A phenylalanine on a helix near the C terminus, flanked by methionine, lysine and leucine side chains, is the most distinctive residue of this site. It belongs to an ArsR family transcriptional regulator from Nitrososphaerota, possibly one domain of the full protein. The binder is a 120-residue nanobody. Every structure and binding effect described here is predicted by computation, not measured.

Target sequence: MIITTQALKKAILAALADEDMTKILNAVMVISKSVNSIMREQNIPYTTAYRKIKWLLKQGLLVVDRIEITPDGKKSSLVHATLQSIAVKYEQDGMIIVEAEENLNALKKVMKKFLSME

Starting nanobody: QLQLVESGGGLVQAGGSMRLSCAASGTLSIQVEGWHRQAPGKQRELVARIIGYYTYYDDSVKGRFTISRDNTKNTVYLQMNSLKVEDTAVYYCAALAQDFAAYSYAKLYWGQGTQVTVSS

Numbering runs sequentially along each chain and follows no antibody scheme. All swaps are made in the nanobody, on the best design so far, called the parent sequence.

Round 1 makes p.Tyr54Lys in CDR2. The starting design has no reliable pose, so the tyrosine's partners are unknown. Direction of predicted binding: downward. The variant cannot be placed either, leaving no contacts to explain the loss.

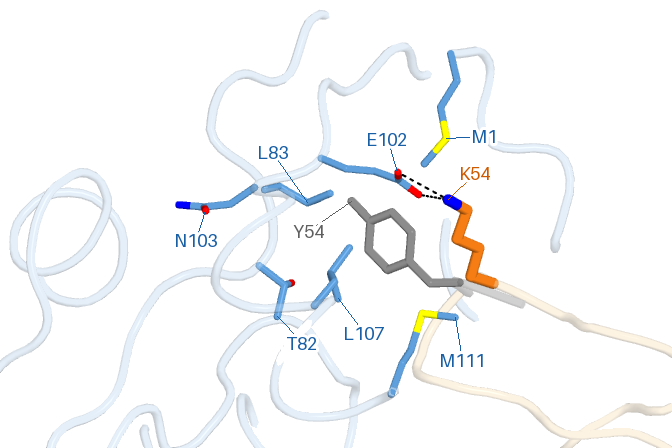
The p.Tyr54Lys swap near target Glu102 and Leu107, with the old side chain gray, the new one orange and target residues blue. Throughout, dashed lines are the polar contacts of just the one model drawn; some don't hold up in repeat predictions, and the text doesn't count them.

Round 2 tries p.Ile51Val + p.Tyr54Arg, again at positions without known partners. Upon these swaps, the modelled complex forms less readily. The pose stays uncertain; positive charge may suit position 54 poorly, though arginine is not tested alone.

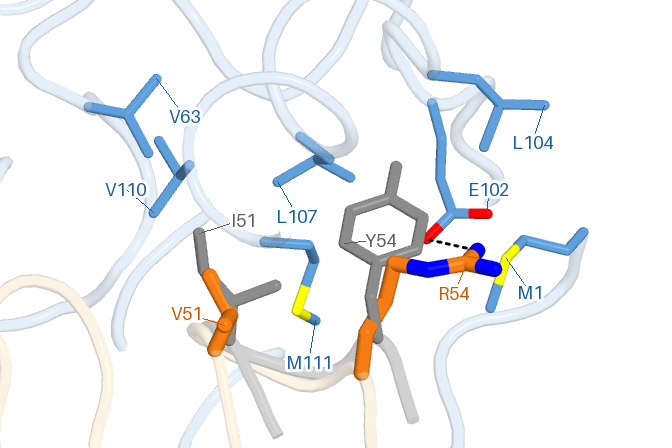
The p.Ile51Val + p.Tyr54Arg swaps near target Val63, Glu102 and Leu107.

Round 3 brings p.Leu96Tyr to CDR3. The variant is predicted to associate less readily than the parent sequence. Neither has a dependable pose, so the cause remains open.

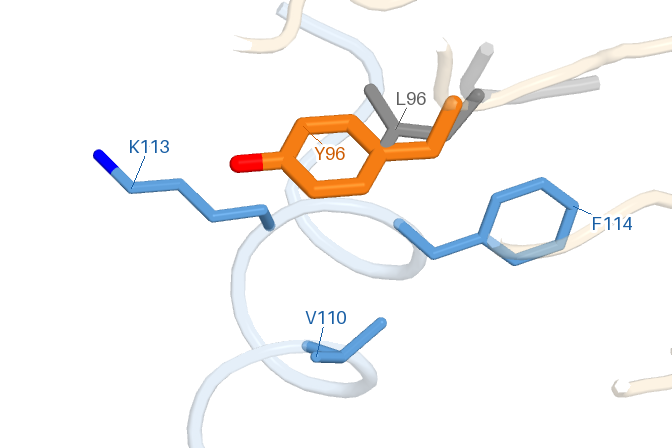
The p.Leu96Tyr swap beside target Val110, Lys113 and Phe114.

Round 4 combines CDR1 and CDR2 swaps, p.Val32Pro + p.Tyr54Arg. Predicted binding moves downward, with the pose still unresolved. Proline's backbone restriction, arginine's charge or both could be responsible.

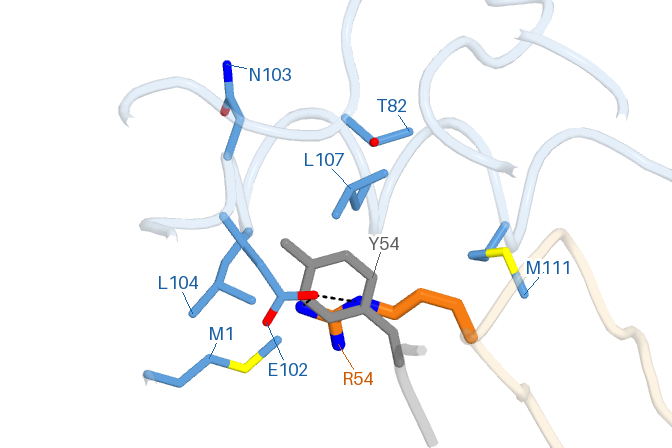
The p.Tyr54Arg swap near target Thr82, Glu102 and Leu107.

Round 5, p.Tyr103Gly, removes a CDR3 ring whose contacts are unknown. The complex is expected to form more readily, and the variant becomes the parent sequence. A credible pose now appears, with Gly103 just grazing target Ile67, Lys75 and Ser77. Glycine's small size or flexibility probably lets the loop settle against these strand residues.

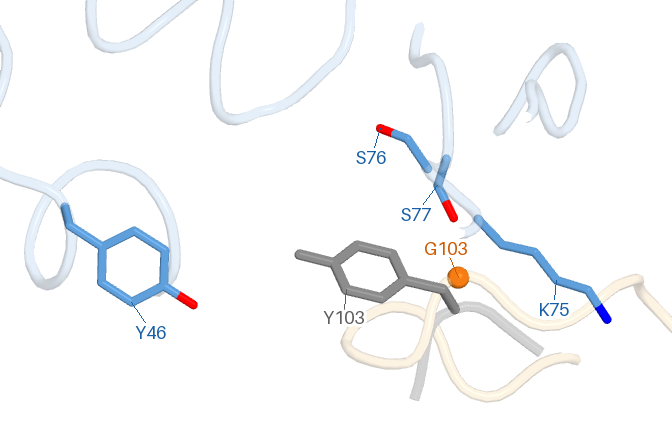
The p.Tyr103Gly swap beside target Lys75, Ser76 and Ser77.

Round 6, p.Gly103Ile + p.Tyr105Trp, replaces that glycine and a tyrosine resting on target Ile67 and Lys75. The variant is predicted to associate far less readily. It loses its defined pose, perhaps because added bulk crowds the loop, but the two swaps cannot be judged separately.

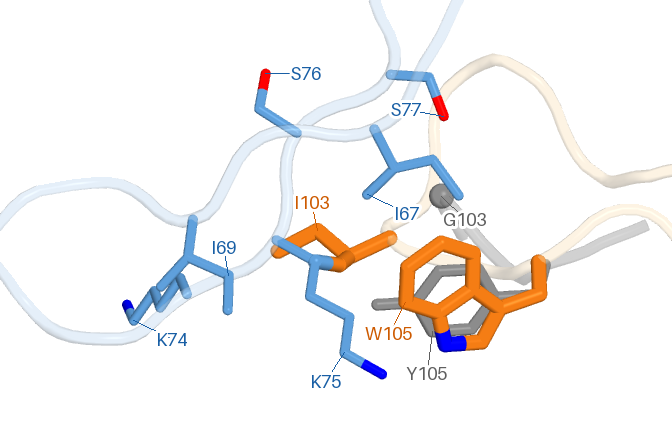
The p.Gly103Ile + p.Tyr105Trp swaps near target Ile67, Ile69 and Lys75.

Round 7 makes p.Tyr54Leu + p.Leu108Ile. Tyr54 lies against target Glu102 and Leu107, and Leu108 against target Phe114, Met117 and Glu118. Direction of predicted binding: sharply upward, and both swaps are carried forward. Leu54 meets target Leu8, while Ile108 keeps only Phe114. Some contacts disappear, including a hydrogen bond from binder His36 to target Glu118. A better aliphatic fit may outweigh these losses, though this round cannot apportion the credit.

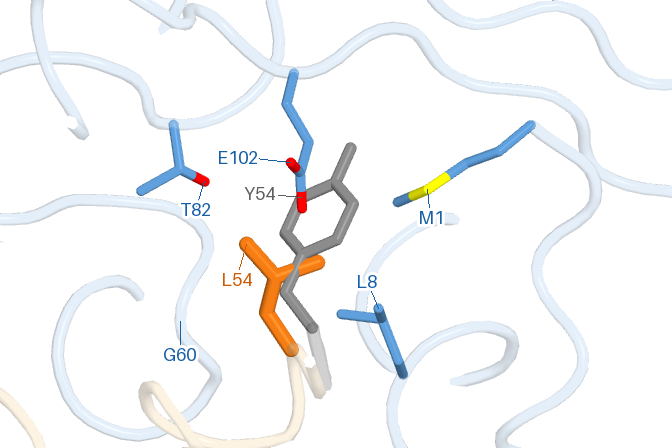
The p.Tyr54Leu swap near target Leu8 and Glu102, with the earlier binder overlaid on the new pose.

Round 8, p.Gln98Leu, replaces a CDR3 glutamine that touches target Val64 and hydrogen-bonds to target Ser77. Upon this swap, the modelled complex forms less readily. Leucine contacts target Val64 and Ile67, but the extra nonpolar contact apparently fails to repay the lost bond.

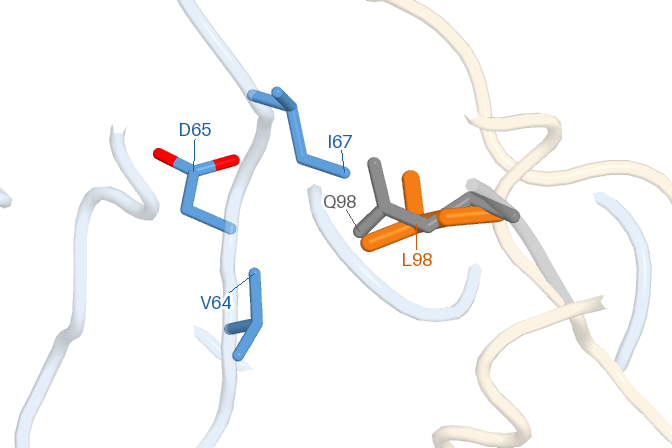
The p.Gln98Leu swap near target Val64 and Ile67, with the earlier binder overlaid on the new pose.

Round 9, p.Tyr105Leu, removes the ring lying on target Ile67 and Lys75. The variant is expected to associate far less readily than the parent sequence. Leu105 turns up against target Tyr50, Ile53, Leu57 and Ser77, largely the patch that binder Phe100 occupies in the parent. This suggests a costly rearrangement of CDR3 on the target.

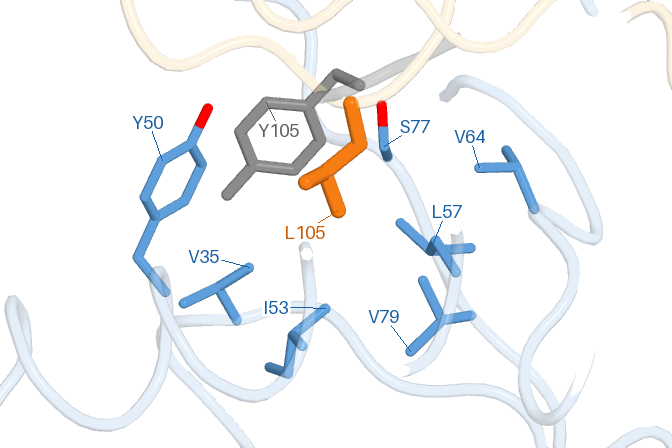
The p.Tyr105Leu swap near target Tyr50, Ile53 and Leu57, with the earlier binder overlaid on the new pose.

Round 10 makes p.Phe100Ile + p.Ile108Tyr. Phe100 nestles among target Val35, Tyr50, Lys54, Leu57, Val64, Ser77 and Val79, with a backbone hydrogen bond to Ser77; Ile108 touches target Phe114. Predicted binding moves steeply downward, and no trustworthy pose remains. Isoleucine may underfill the largely hydrophobic pocket, or tyrosine may crowd Phe114.

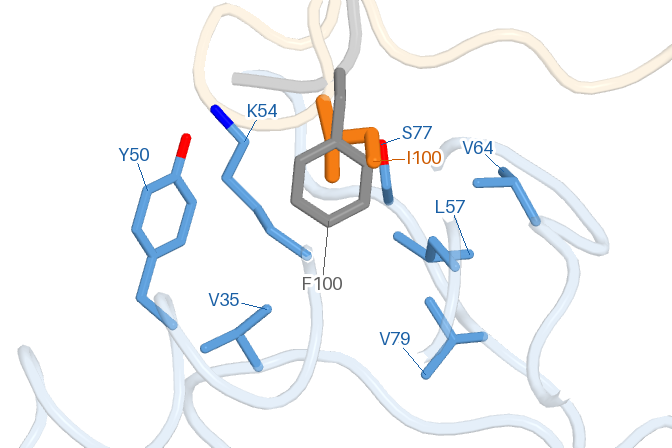
The p.Phe100Ile swap among target Val35, Tyr50, Leu57 and Val79.

Round 11, p.Gly34Val, enlarges a CDR1 residue that only brushes target Phe114. The computed complex forms far less readily. Valine now presses on Phe114, while binder Leu46 and Arg49 lose hold of it. Glycine seems to leave the space in which these neighbours receive the ring.

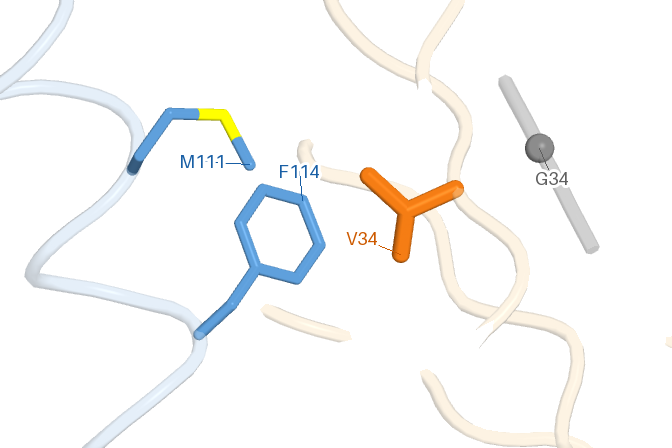
The p.Gly34Val swap beside target Met111 and Phe114.

Round 12, p.Glu33Met, alters the adjacent residue, also in marginal contact with target Phe114. The variant is predicted to associate more readily and becomes the parent sequence. Methionine makes equally little contact, although binder Arg69 gains a hydrogen bond to the backbone of target Lys58. Removing a charge near a nonpolar surface may help, but local contacts do not explain the gain.

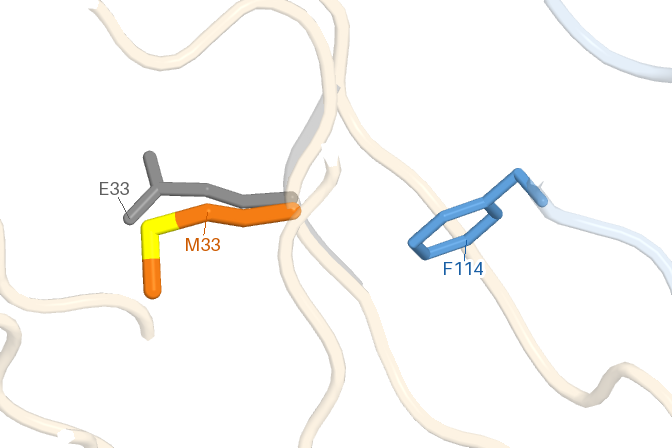
The p.Glu33Met swap beside target Phe114.

Round 13 makes p.Ser29Glu + p.Tyr105Ile. Ser29, in CDR1, hydrogen-bonds to target Lys54, and Tyr105 still rests on target Ile67 and Lys75. Direction of predicted change: essentially none, so the parent sequence stays. Glu29 forms a salt bridge with Lys54, while Ile105 scarcely reaches target Ile67 and Lys113. A gain may offset a loss, or both swaps may be neutral.

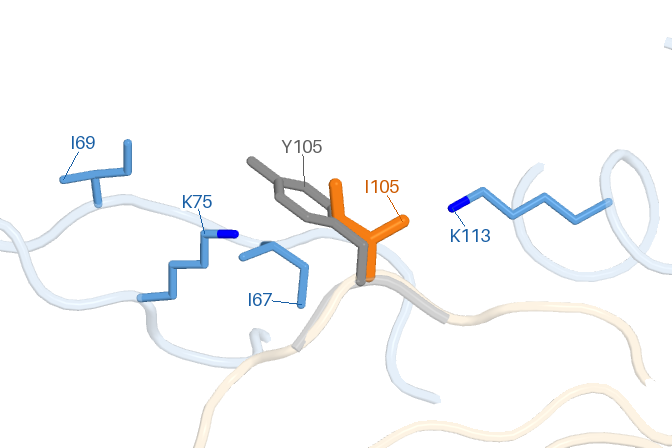
The p.Tyr105Ile swap near target Ile67, Lys75 and Lys113.

Round 14, p.Gly103Leu, replaces the glycine skimming target Ile67 and Lys75 through Ser77. Upon this swap, the modelled complex forms less readily. Leucine reaches target Ile69 and contacts change elsewhere, with binder Arg69 losing its hydrogen bond. Together with the tyrosine and isoleucine variants, this implies that position 103 accommodates bulk poorly.

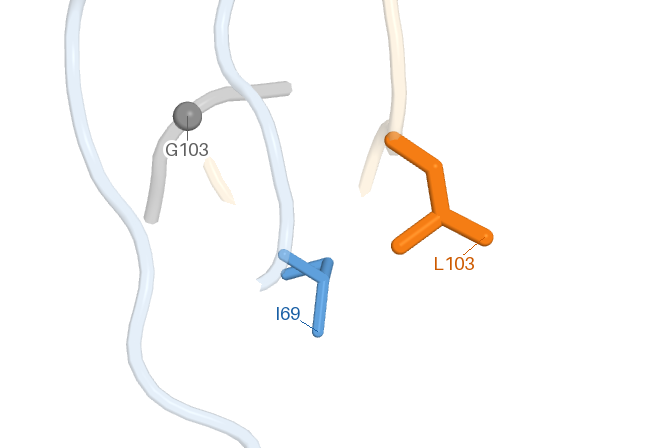
The p.Gly103Leu swap near target Ile69, with the earlier binder overlaid on the new pose.

Round 15, p.Ile108Leu, restores the original residue at a CDR3 position touching target Phe114. The variant is expected to associate about as readily as the parent sequence, which is retained. Leucine contacts target Phe114 and Ser116. Either isomer seems to serve, pointing to Leu54 as the likely source of the gain in round 7.

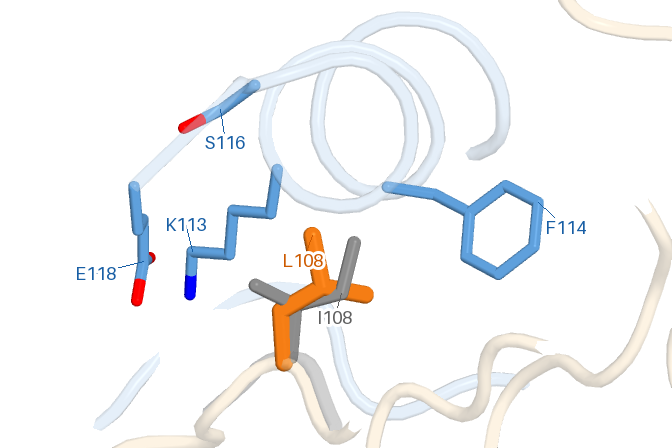
The p.Ile108Leu swap beside target Phe114 and Ser116.

Round 16 applies p.Gln98Leu with Met33 now present; the glutamine still engages target Val64 and Ser77. Predicted binding moves downward. Leucine keeps Val64 but cannot bond to Ser77, and several other contacts change. The same result in two backgrounds supports a role for that hydrogen bond.

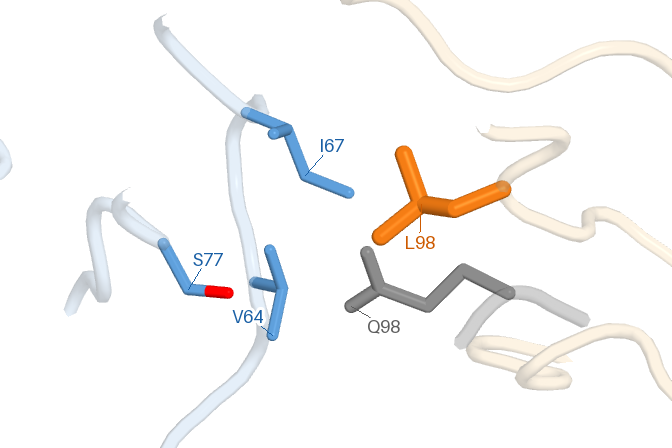
The p.Gln98Leu swap near target Val64, Ile67 and Ser77.

Round 17 makes p.Val32Asp + p.Thr55Val. Val32 sits against target Phe114, whereas Thr55, in CDR2, has no consistent partner. Upon these swaps, the computed complex forms far less readily. The pose shifts: Asp32 merely grazes target Phe114 and Leu115, Val55 brushes target Met111, and binder Tyr53 loses its backbone hydrogen bond with target Gln59. A carboxylate beside a hydrophobic ring is a plausible cause, though it is not isolated here.

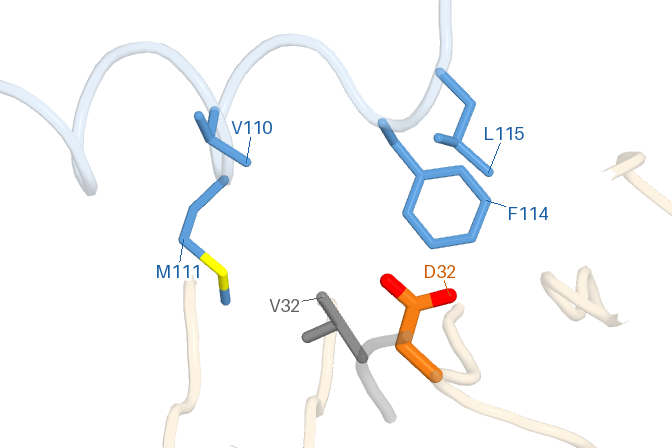
The p.Val32Asp swap near target Met111, Phe114 and Leu115.

The best design overall is that of round 12, carrying p.Glu33Met + p.Tyr54Leu + p.Tyr103Gly + p.Leu108Ile. It is predicted to bind far better than the start, through a confidently modelled interface.

Final nanobody: QLQLVESGGGLVQAGGSMRLSCAASGTLSIQVMGWHRQAPGKQRELVARIIGYLTYYDDSVKGRFTISRDNTKNTVYLQMNSLKVEDTAVYYCAALAQDFAAGSYAKIYWGQGTQVTVSS

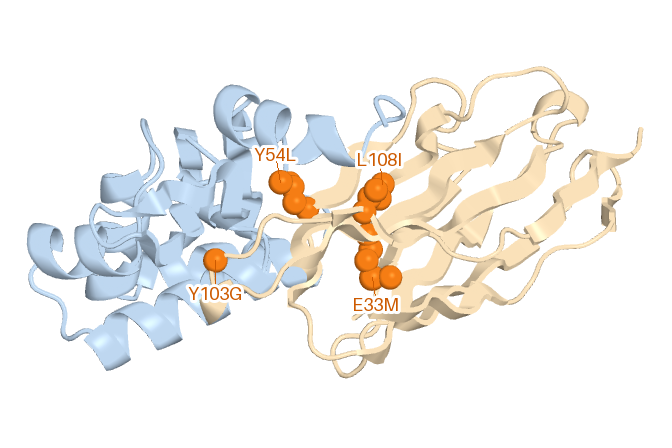
The whole final complex, with the target pale blue, the binder pale orange and side chains that differ from the start as orange spheres.

The predictions favor an exchange of aromatic rings. Target Phe114 is received by binder Val32, His36, Leu46, Arg49, Ala94 and Ile108, while binder Phe100 fills a pocket between target helices and strands. Around the first ring, the preferred residues are glycine at 34, methionine over glutamate at 33, and either isoleucine or leucine at 108. Around the second, they are a hydrogen-bonding glutamine at 98, glycine at 103 and tyrosine at 105, although isoleucine there is tolerated alongside Glu29. An aliphatic leucine suits position 54, and binder Ser29, Tyr53 and Arg69 add hydrogen bonds. The models disfavor bulk at 34 or 103, leucine at 98 or 105 and, less certainly, tyrosine at 96, positive charge at 54 and negative charge at 32.